# Tuning a minibinder against a DinB-like protein

The target is a DinB-like domain-containing protein from Bacteroidota.

Target sequence: MHIKKTLNMNQVKKLISEVLAARNRYLDTVRQLSETQAQWKPSPEVWNVVDITEHLYRAEHGGIHGMWKVMQASRDGKKTWEGEKFHKGLTIEEIVERTWKPKEIVPAVAAPRLGGPIGFWAASLESLQVELNAFGHELNDEELESLIHPHPISGPLDIRQRFEFLRFHIDRHLNQVEELKSLMPH

Starting binder sequence: DDILEEIARELDGDLDEETFERILEKFHNIFRESGDSEDAKEVIRKLNRVFMRKWSNYDDIFFDIDE

Co-folded model of the target and the binder:
């Protein structure tokens, strides 16, 4: 069926591959660091690379699980979002510009607290791609824009915007890691 | 081995924040005690399999991250 080849190049696969590319950029950078470098802090209250990586893992895990819950609830016939879709059609960059403040507080569920070896968090972050791929395999194109999973800061996001957020969030924290690298001792 | 059986029992319930944290802490501890990178990869593979069980209707749907 000639149309099936075109349908197999769907937006879900494209969005998830963009997350994978961002994940790989982040992991390539972090894995060049020694444990001493990953643990280094410019001051006690500033996150180091371990903290940033732990935060990324917790935030992405929560986001993926939230999307699974919404998809399953919708398929079970439950109403999953009844509010306005303020962000319909916007890119995640546009949404973040409208909703985030310069000094936003990290939600407690995503705050780093275990620390430990960078290898654990890097490997754990890498493993989330397996969960994301599995979610993408289950999702259909119609659900990409019809399902809403709210973000605590940005408000109601559809699944496309949630995938875009995963990519955006990894890249934002990669910039933070690069800033730490420029400051840390050689 | 006793830690893995304990974790399997915890998965019989819902995966709430408290259960997630307990599982994560257990695997974090196992990882820290591992001296070999292959053992460390196996720890993370098991962690992923534990979390995937709650959201998959297909018990065998896991992608191997080693590749």
């Amino acid at each position: 069926m000639h149309i099936k080849k075109t349908l197999n190049m769907n937006q879900v696969k494209k969005l998830i591959s963009e997350v994978l590319a961002a994940r790989n950029r982040y992991l390539d950078t972090v894995r060049q660091l020694s444990e001493t470098q990953a643990q280094w802090k410019p001051s006690p209250e500033v996150w180091n690379v371990v903290d940033i990586t732990e935060h990324l893992y917790r935030a992405e895990h929560g986001g993926i699980h939230g999307m699974w819950k919404v998809m399953q609830a919708s398929r079970d016939g439950k109403k999953t979002w009844e509010g306005e879709k303020f962000h319909k059609g916007l890119t995640i960059e546009e949404i973040v510009e409208r909703t985030w403040k310069p000094k936003e507080i990290v939600p407690a569920v995503a705050a780093p607290r275990l620390g430990g070896p960078i290898g654990f968090w890097a490997a754990s972050l890498e493993s989330l791609q397996v969960e994301l791929n599995a979610f993408g395999h289950e999702l259909n194109d119609e659900e990409l824009e019809s399902l809403i999973h709210p973000h605590p800061i940005s408000g109601p996001l559809d699944i496309r915007q949630r995938f875009e957020f995963l990519r955006f969030h990894i890249d934002r924290h990669l910039n933070q890691v690069e800033e730490l690298k420029s400051l840390m001792p050689h | 081995d006793d830690i893995l059986e304990e974790i399997a029992r915890e998965l019989d319930g819902d995966l709430d924040e408290e259960t997630f944290e307990r599982i994560l802490e257990k695997f974090h501890n196992i990882f820290r005690e591992s001296g070999d990178s292959e053992d460390a990869k196996e720890v993370i593979r098991k962690l992923n399999r534990v979390f995937m069980r709650k959201w998959s209707n297909y018990d065998d749907i896991f992608f191997d991250i080693d590749e």

Nothing here was measured in the laboratory; all structures and binding effects are computational predictions.

## Trial 1: H28M/N48R

In the binder's second helix, His28 packs against the target's Leu114, Phe120 and Trp121 and hydrogen-bonds to the backbone of Gly115. Asn48, in the third helix, only grazes target Ser127, Val130 and Glu131. Should H28M/N48R go into an affinity-maturation round?

Result: No; it is predicted to undermine binding severely. The starting design remains the baseline.

No reliable binding arrangement emerges. Methionine cannot make the histidine's hydrogen bond, and arginine adds length and charge, but this trial cannot separate the two effects.

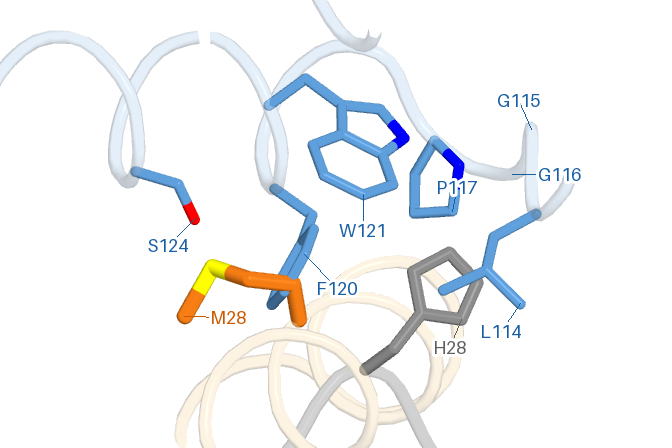
H28M laid onto the starting pose near target Leu114, Gly115, Phe120 and Trp121, with the old side chain gray, the new one orange and target residues blue. In every panel, a dashed line is a polar contact in that particular model; the text counts only contacts that most of the models share.

## Trial 2: F27D/N48R/F63M

Binder Phe27, in the second helix, brushes target Phe120. Asn48 has only its glancing contacts, and Phe63, in the binder's tail, has no stable partner. What is the effect of F27D/N48R/F63M on binding?

Result: Negative, and the predicted loss is large. The baseline stays.

Again the complex cannot be modelled with confidence. N48R is common to both trials and so falls under suspicion, though placing a charged aspartate beside an aromatic ring could be costly too.

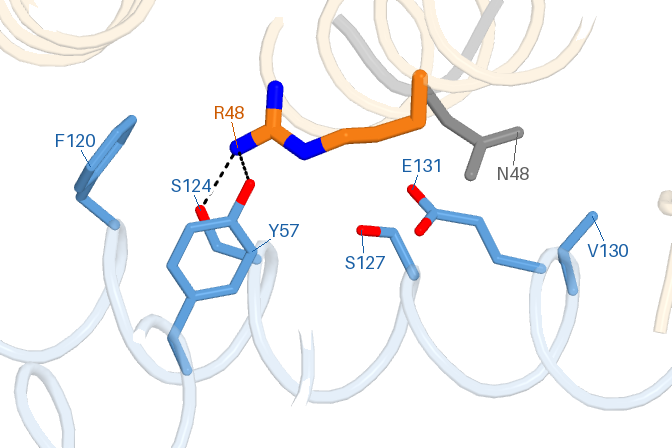
N48R with target Tyr57, Ser124, Ser127, Val130 and Glu131.

## Trial 3: F20V/N48H/W55N

Binder Phe20, in the second helix, lies against target Tyr57 and His61. Trp55, in the third, packs on target His65 and Trp68 and hydrogen-bonds to His65, while Asn48 is barely engaged. Is the effect of F20V/N48H/W55N on affinity positive, negative, or null?

Result: Strongly negative, by prediction. None of these mutations is kept.

The variant finds no convincing pose. Shrinking two aromatic side chains probably removes useful packing, although the histidine at position 48 may share the blame.

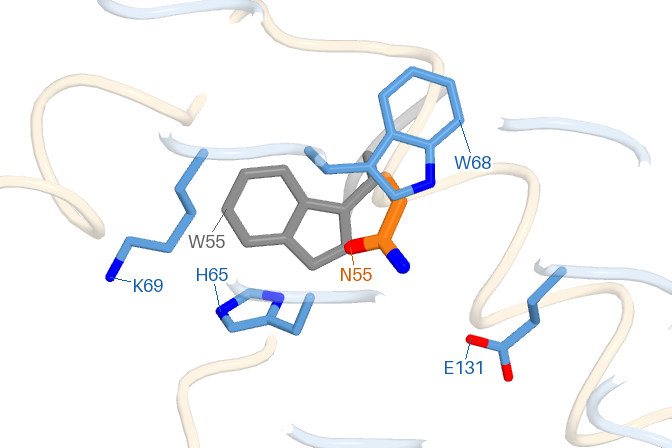
W55N with target His65, Trp68, Lys69 and Glu131.

## Trial 4: F31Y/R49V

Binder Phe31, in the second helix, rests on target Pro117, Gly119 and Phe120. Arg49, in the third, makes no lasting contact. Would F31Y/R49V strengthen the binder's grip?

Result: Yes, the predicted grip is stronger. This variant becomes the baseline.

Tyr31 keeps the same partners, and Val49 packs on target Val130. The binder shifts, bringing its Phe27 onto target Phe120 and its Lys41 onto Ala123, while its His28 loses target Trp121 and its Trp55 loses Trp68. Trading an idle charge for a hydrophobic contact plausibly helps, but neither mutation is tested alone.

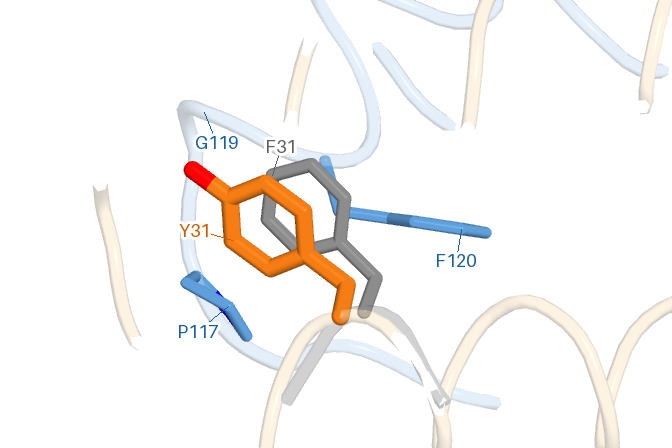
F31Y with target Pro117, Gly119 and Phe120.

## Trial 5: E21L/H28M/S56W

Binder Glu21, in the second helix, forms salt bridges with target Arg58 and Arg113. His28 touches target Leu114 and Phe120 and bonds to the Gly115 backbone, and Ser56, in the third helix, touches target Trp68. Might the E21L/H28M/S56W variant be expected to bind more poorly?

Result: No; predicted binding is similar. The baseline is unchanged.

Leu21 packs on target Arg113 and Leu114, and binder Glu17 takes over the salt bridges. Met28 spreads along the target's loop from Leu114 to Pro117 and touches Phe120 and Trp121, while Trp56 meets target His65 and Trp68. New packing may offset the lost hydrogen bond. Methionine at 28 is tolerable here, which adds to the suspicion of N48R in trial 1.

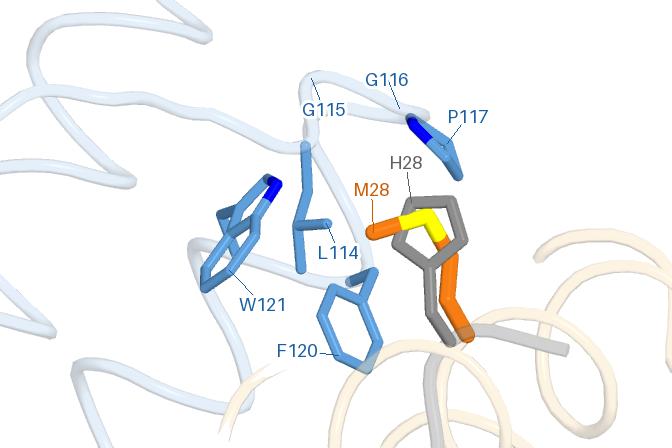
H28M with the target's Leu114 to Pro117 loop, Phe120 and Trp121.

## Trial 6: I44V/E67R

Binder Ile44, in the third helix, packs on target Phe120, Ala123 and Ser124. Glu67, at the tail's tip, touches target His55 and His169, hydrogen-bonds to His169 and His173, and forms a salt bridge with Arg172. Does I44V/E67R belong in a maturation round?

Result: No; it is predicted to weaken binding, and the baseline stands.

Val44 no longer reaches target Ala123, and Arg67 merely skims target His55 and His169. Reversing the charge removes the tail's polar bonds there, a plausible cause, though the smaller valine may also contribute.

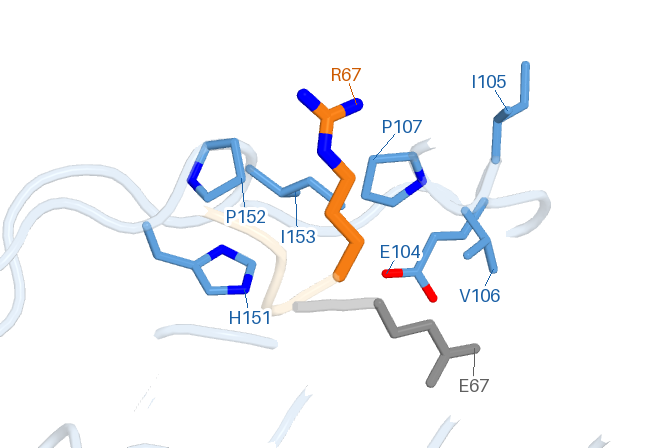
E67R with target Glu104, Ile105, Val106, Pro107, His151, Pro152 and Ile153.

## Trial 7: I44R

Binder Ile44 still sits against target Phe120, Ala123 and Ser124. What does I44R do to binding?

Result: Negative, with a steep predicted drop. Ile44 stays in the baseline.

Arg44 holds no stable contact, the binder moves, and its Lys41 leaves target Ala123. This lone mutation suggests that the site needs a compact side chain and cannot accommodate a long, charged one.

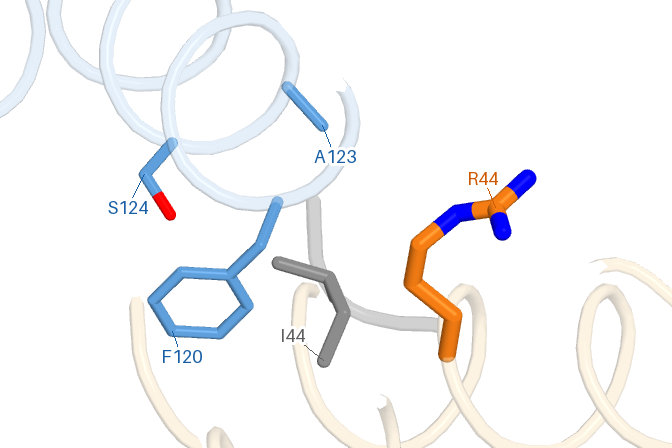
I44R with target Phe120, Ala123 and Ser124.

## Trial 8: L24F/F27L/D66E

Binder Leu24, in the second helix, nestles among target Tyr57, Leu114, Phe120 and Trp121, and Phe27 leans on target Phe120. In the tail, Asp66 hydrogen-bonds to target His151 and pairs with Arg162. Is the effect of L24F/F27L/D66E on affinity positive, negative, or null?

Result: Negative, by a wide computed margin. The baseline is retained.

No dependable pose remains. A rigid phenylalanine may overfill the space that Leu24 occupies, but the other mutations cannot be ruled out.

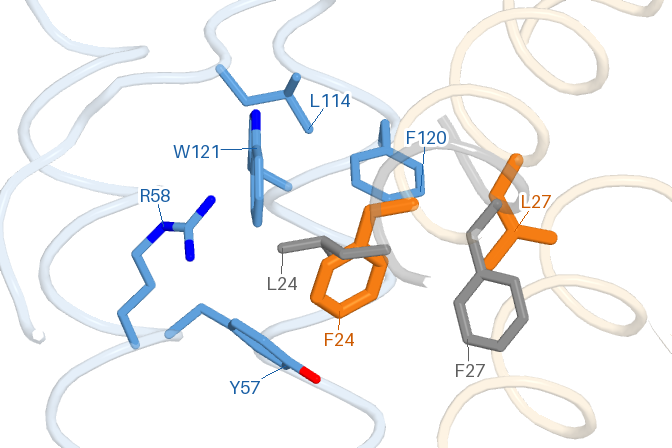
L24F and F27L with target Tyr57, Arg58, Leu114, Phe120 and Trp121.

## Trial 9: I65E

Binder Ile65, in the tail, touches target Arg58, Gly62 and Val109. Would I65E tighten the binder's hold?

Result: No, predicted binding stays roughly where it was. The mutation is not adopted.

Glu65 has no regular partner. Binder Asp66 also loses its salt bridge to target Arg162, and binder Asp60 its backbone hydrogen bond to target Lys69. Since little changes overall, these tail contacts probably contribute little.

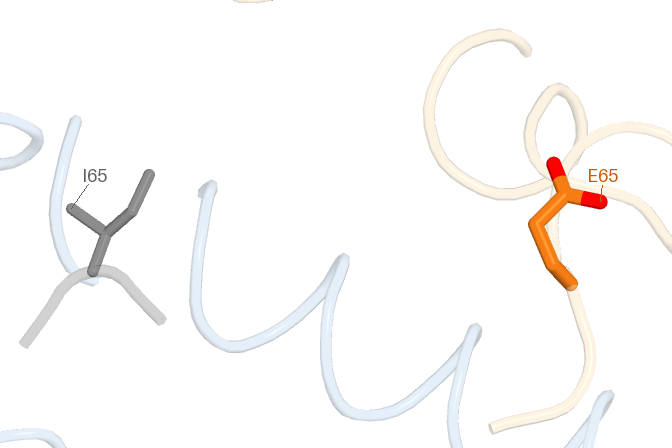
I65E, with the old binder laid onto the new pose and no target residue near enough to draw.

## Trial 10: Y31V/N48Y

Binder Tyr31 covers target Pro117, Gly119 and Phe120. In the current baseline, Asn48 packs against and hydrogen-bonds to target Tyr57 and Ser124. Might Y31V/N48Y be expected to bind more poorly?

Result: Yes, far poorer binding is expected. The baseline holds.

The variant's placement is too uncertain to read contacts from. Valine may be too small to replace the ring at 31, and tyrosine too bulky for the polar site at 48; either could explain the loss.

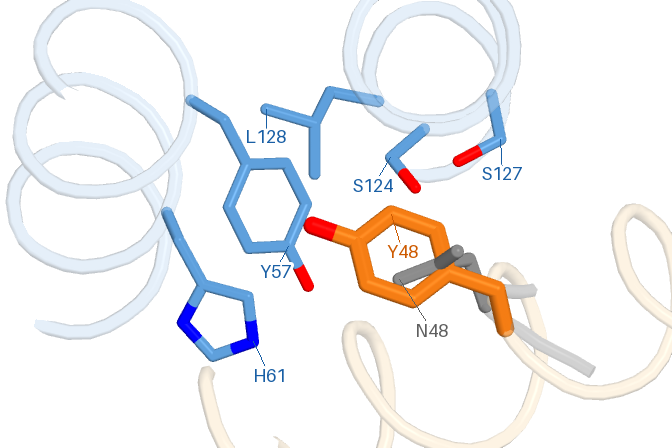
N48Y laid onto the baseline pose, with target Tyr57, His61, Ser124, Ser127 and Leu128.

## Trial 11: N48Q

Binder Asn48 again starts with its hydrogen bonds to target Tyr57 and Ser124. Should N48Q go forward into affinity maturation?

Result: Yes; it is predicted to boost binding, and it joins the baseline.

Gln48 keeps both partners. Binder Ser56 gains contact with target Glu131, while links to target His65, Lys69 and Arg162 are lost elsewhere, so the contacts alone do not explain the gain. Glutamine carries the same neutral amide on a longer arm, which may ease the bonding geometry without the charge of arginine or the rings of histidine and tyrosine.

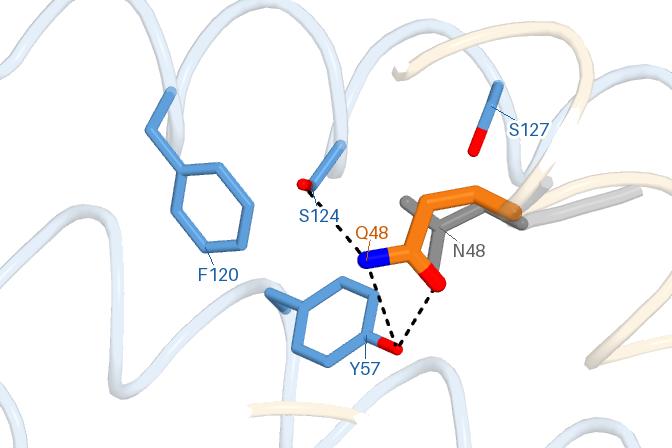
N48Q with target Tyr57, Phe120, Ser124 and Ser127.

## Trial 12: W55V

Binder Trp55 now lies across target His61 and His65. What is the effect of W55V on binding?

Result: Negative, according to the prediction. The baseline keeps Trp55.

Val55 touches target His65 but not His61. A broad ring seems necessary to span both histidines, which also fits the loss seen with asparagine here in trial 3.

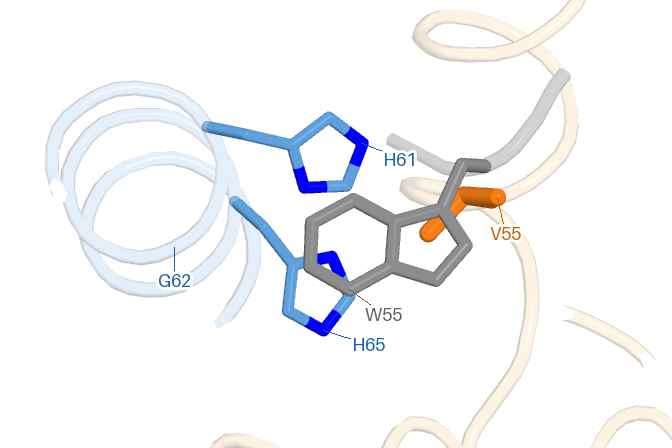
W55V with target His61, Gly62 and His65.

## Trial 13: K41R/S56R

In the binder's third helix, Lys41 touches target Ala123, and Ser56 touches target Trp68 and Glu131. Is the effect of K41R/S56R on affinity positive, negative, or null?

Result: Null, as computed. The baseline does not change.

Arg41 keeps the Ala123 contact. Arg56 packs on target Trp68 and forms a salt bridge with Glu131, while binder Met52 loses target His65. The new bridge may only repay the cost of drawing charged groups out of water.

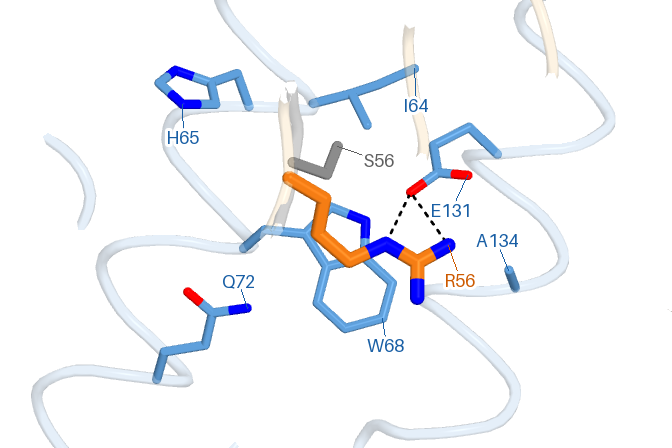
S56R with target His65, Trp68, Gln72 and Glu131.

## Trial 14: F27M/I44T/S56R

Binder Phe27 packs on target Phe120, Ile44 on target Phe120 and Ala123, and Ser56 on target Trp68 and Glu131. Would F27M/I44T/S56R strengthen the grip?

Result: Yes, it strengthens predicted binding. All three mutations enter the baseline.

Met27 and Thr44 keep their predecessors' partners, and Arg56 again bridges to target Glu131. The pose shifts: binder His28 regains target Trp121 and adds a hydrogen bond to the Gly116 backbone, and the backbone of binder Tyr58 bonds to target His65. Flexible methionine and compact threonine may let the helices settle better around Phe120. S56R brought no gain in trial 13, but no single mutation can be credited here.

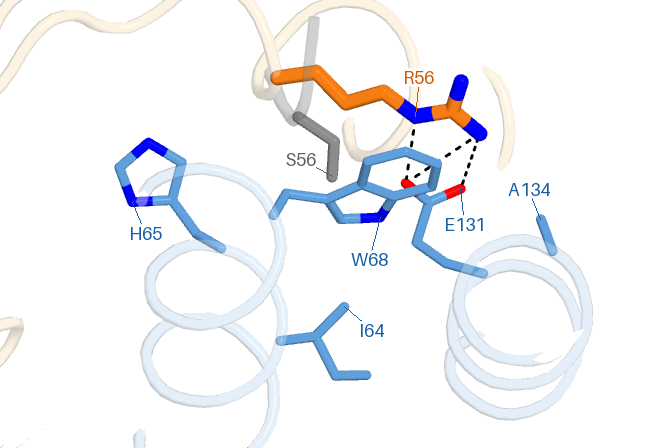
S56R with target Ile64, His65, Trp68 and Glu131.

## Trial 15: K41R

Binder Lys41 now only brushes target Gly119 and Ala123. Might K41R be expected to bind more poorly?

Result: No; binding is predicted to be similar. Lys41 remains in the baseline.

Arg41 packs on target Ala123. Exchanging one long, positive side chain for another seems to matter little at this lightly engaged position.

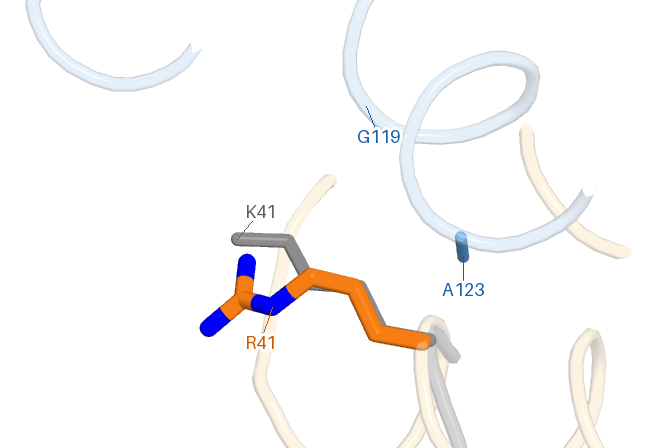
K41R with target Gly119 and Ala123.

## Trial 16: E21Q/Y31I/W55H

Binder Glu21 pairs with target Arg58 and Arg113, Tyr31 rests on target Pro117, Gly119 and Phe120, and Trp55 spans target His61 and His65. Is E21Q/Y31I/W55H worth taking into affinity maturation?

Result: No; predicted binding falls sharply. The baseline is left as it is.

No trustworthy pose is found. Losing the charge at 21 was tolerated in trial 5, so the smaller side chains at 31 and 55 are likelier causes, though neither is isolated.

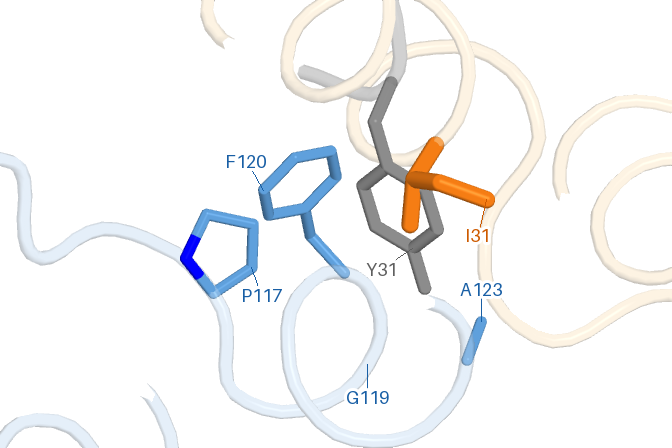
Y31I with target Pro117, Gly119, Phe120 and Ala123.

## What this target wants

The best design is the baseline from trial 14, carrying F27M/F31Y/I44T/N48Q/R49V/S56R. It is predicted to bind far better than the starting design, with a confidently modelled interface.

Final binder sequence: DDILEEIARELDGDLDEETFERILEKMHNIYRESGDSEDAKEVTRKLQVVFMRKWRNYDDIFFDIDE

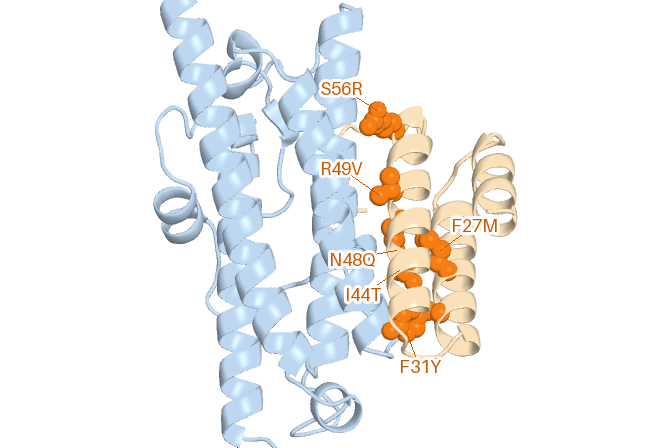
The whole final complex, with the target pale blue, the binder pale orange and the side chains that differ from the start as orange spheres.

The predictions favor surrounding target Phe120 with uncharged side chains from both contacting helices: leucine at binder position 24, methionine at 27, histidine at 28, an aromatic ring at 31 and a compact residue such as threonine at 44. Binder His28 also bonds to the backbone of target Gly115 and Gly116, although methionine is tolerated there in one combination.

Along the third helix, they favor glutamine at 48 for hydrogen bonds to target Tyr57 and Ser124, and tryptophan at 55 across target His61 and His65. Binder Val49 against target Val130, and binder Arg56 against target Trp68 and Glu131, belong to improved combinations without being proven individually. Binder Glu21 complements target Arg58 and Arg113 but appears replaceable, and positions 41 and 65 accept the substitutions tried.

The clearest things to avoid are arginine at 44 and a small side chain such as valine at 55. With less certainty, because they came in combinations, the predictions also discourage arginine or rings at 48, valine or isoleucine at 31, phenylalanine at 24, aspartate at 27 and charge reversal at 67.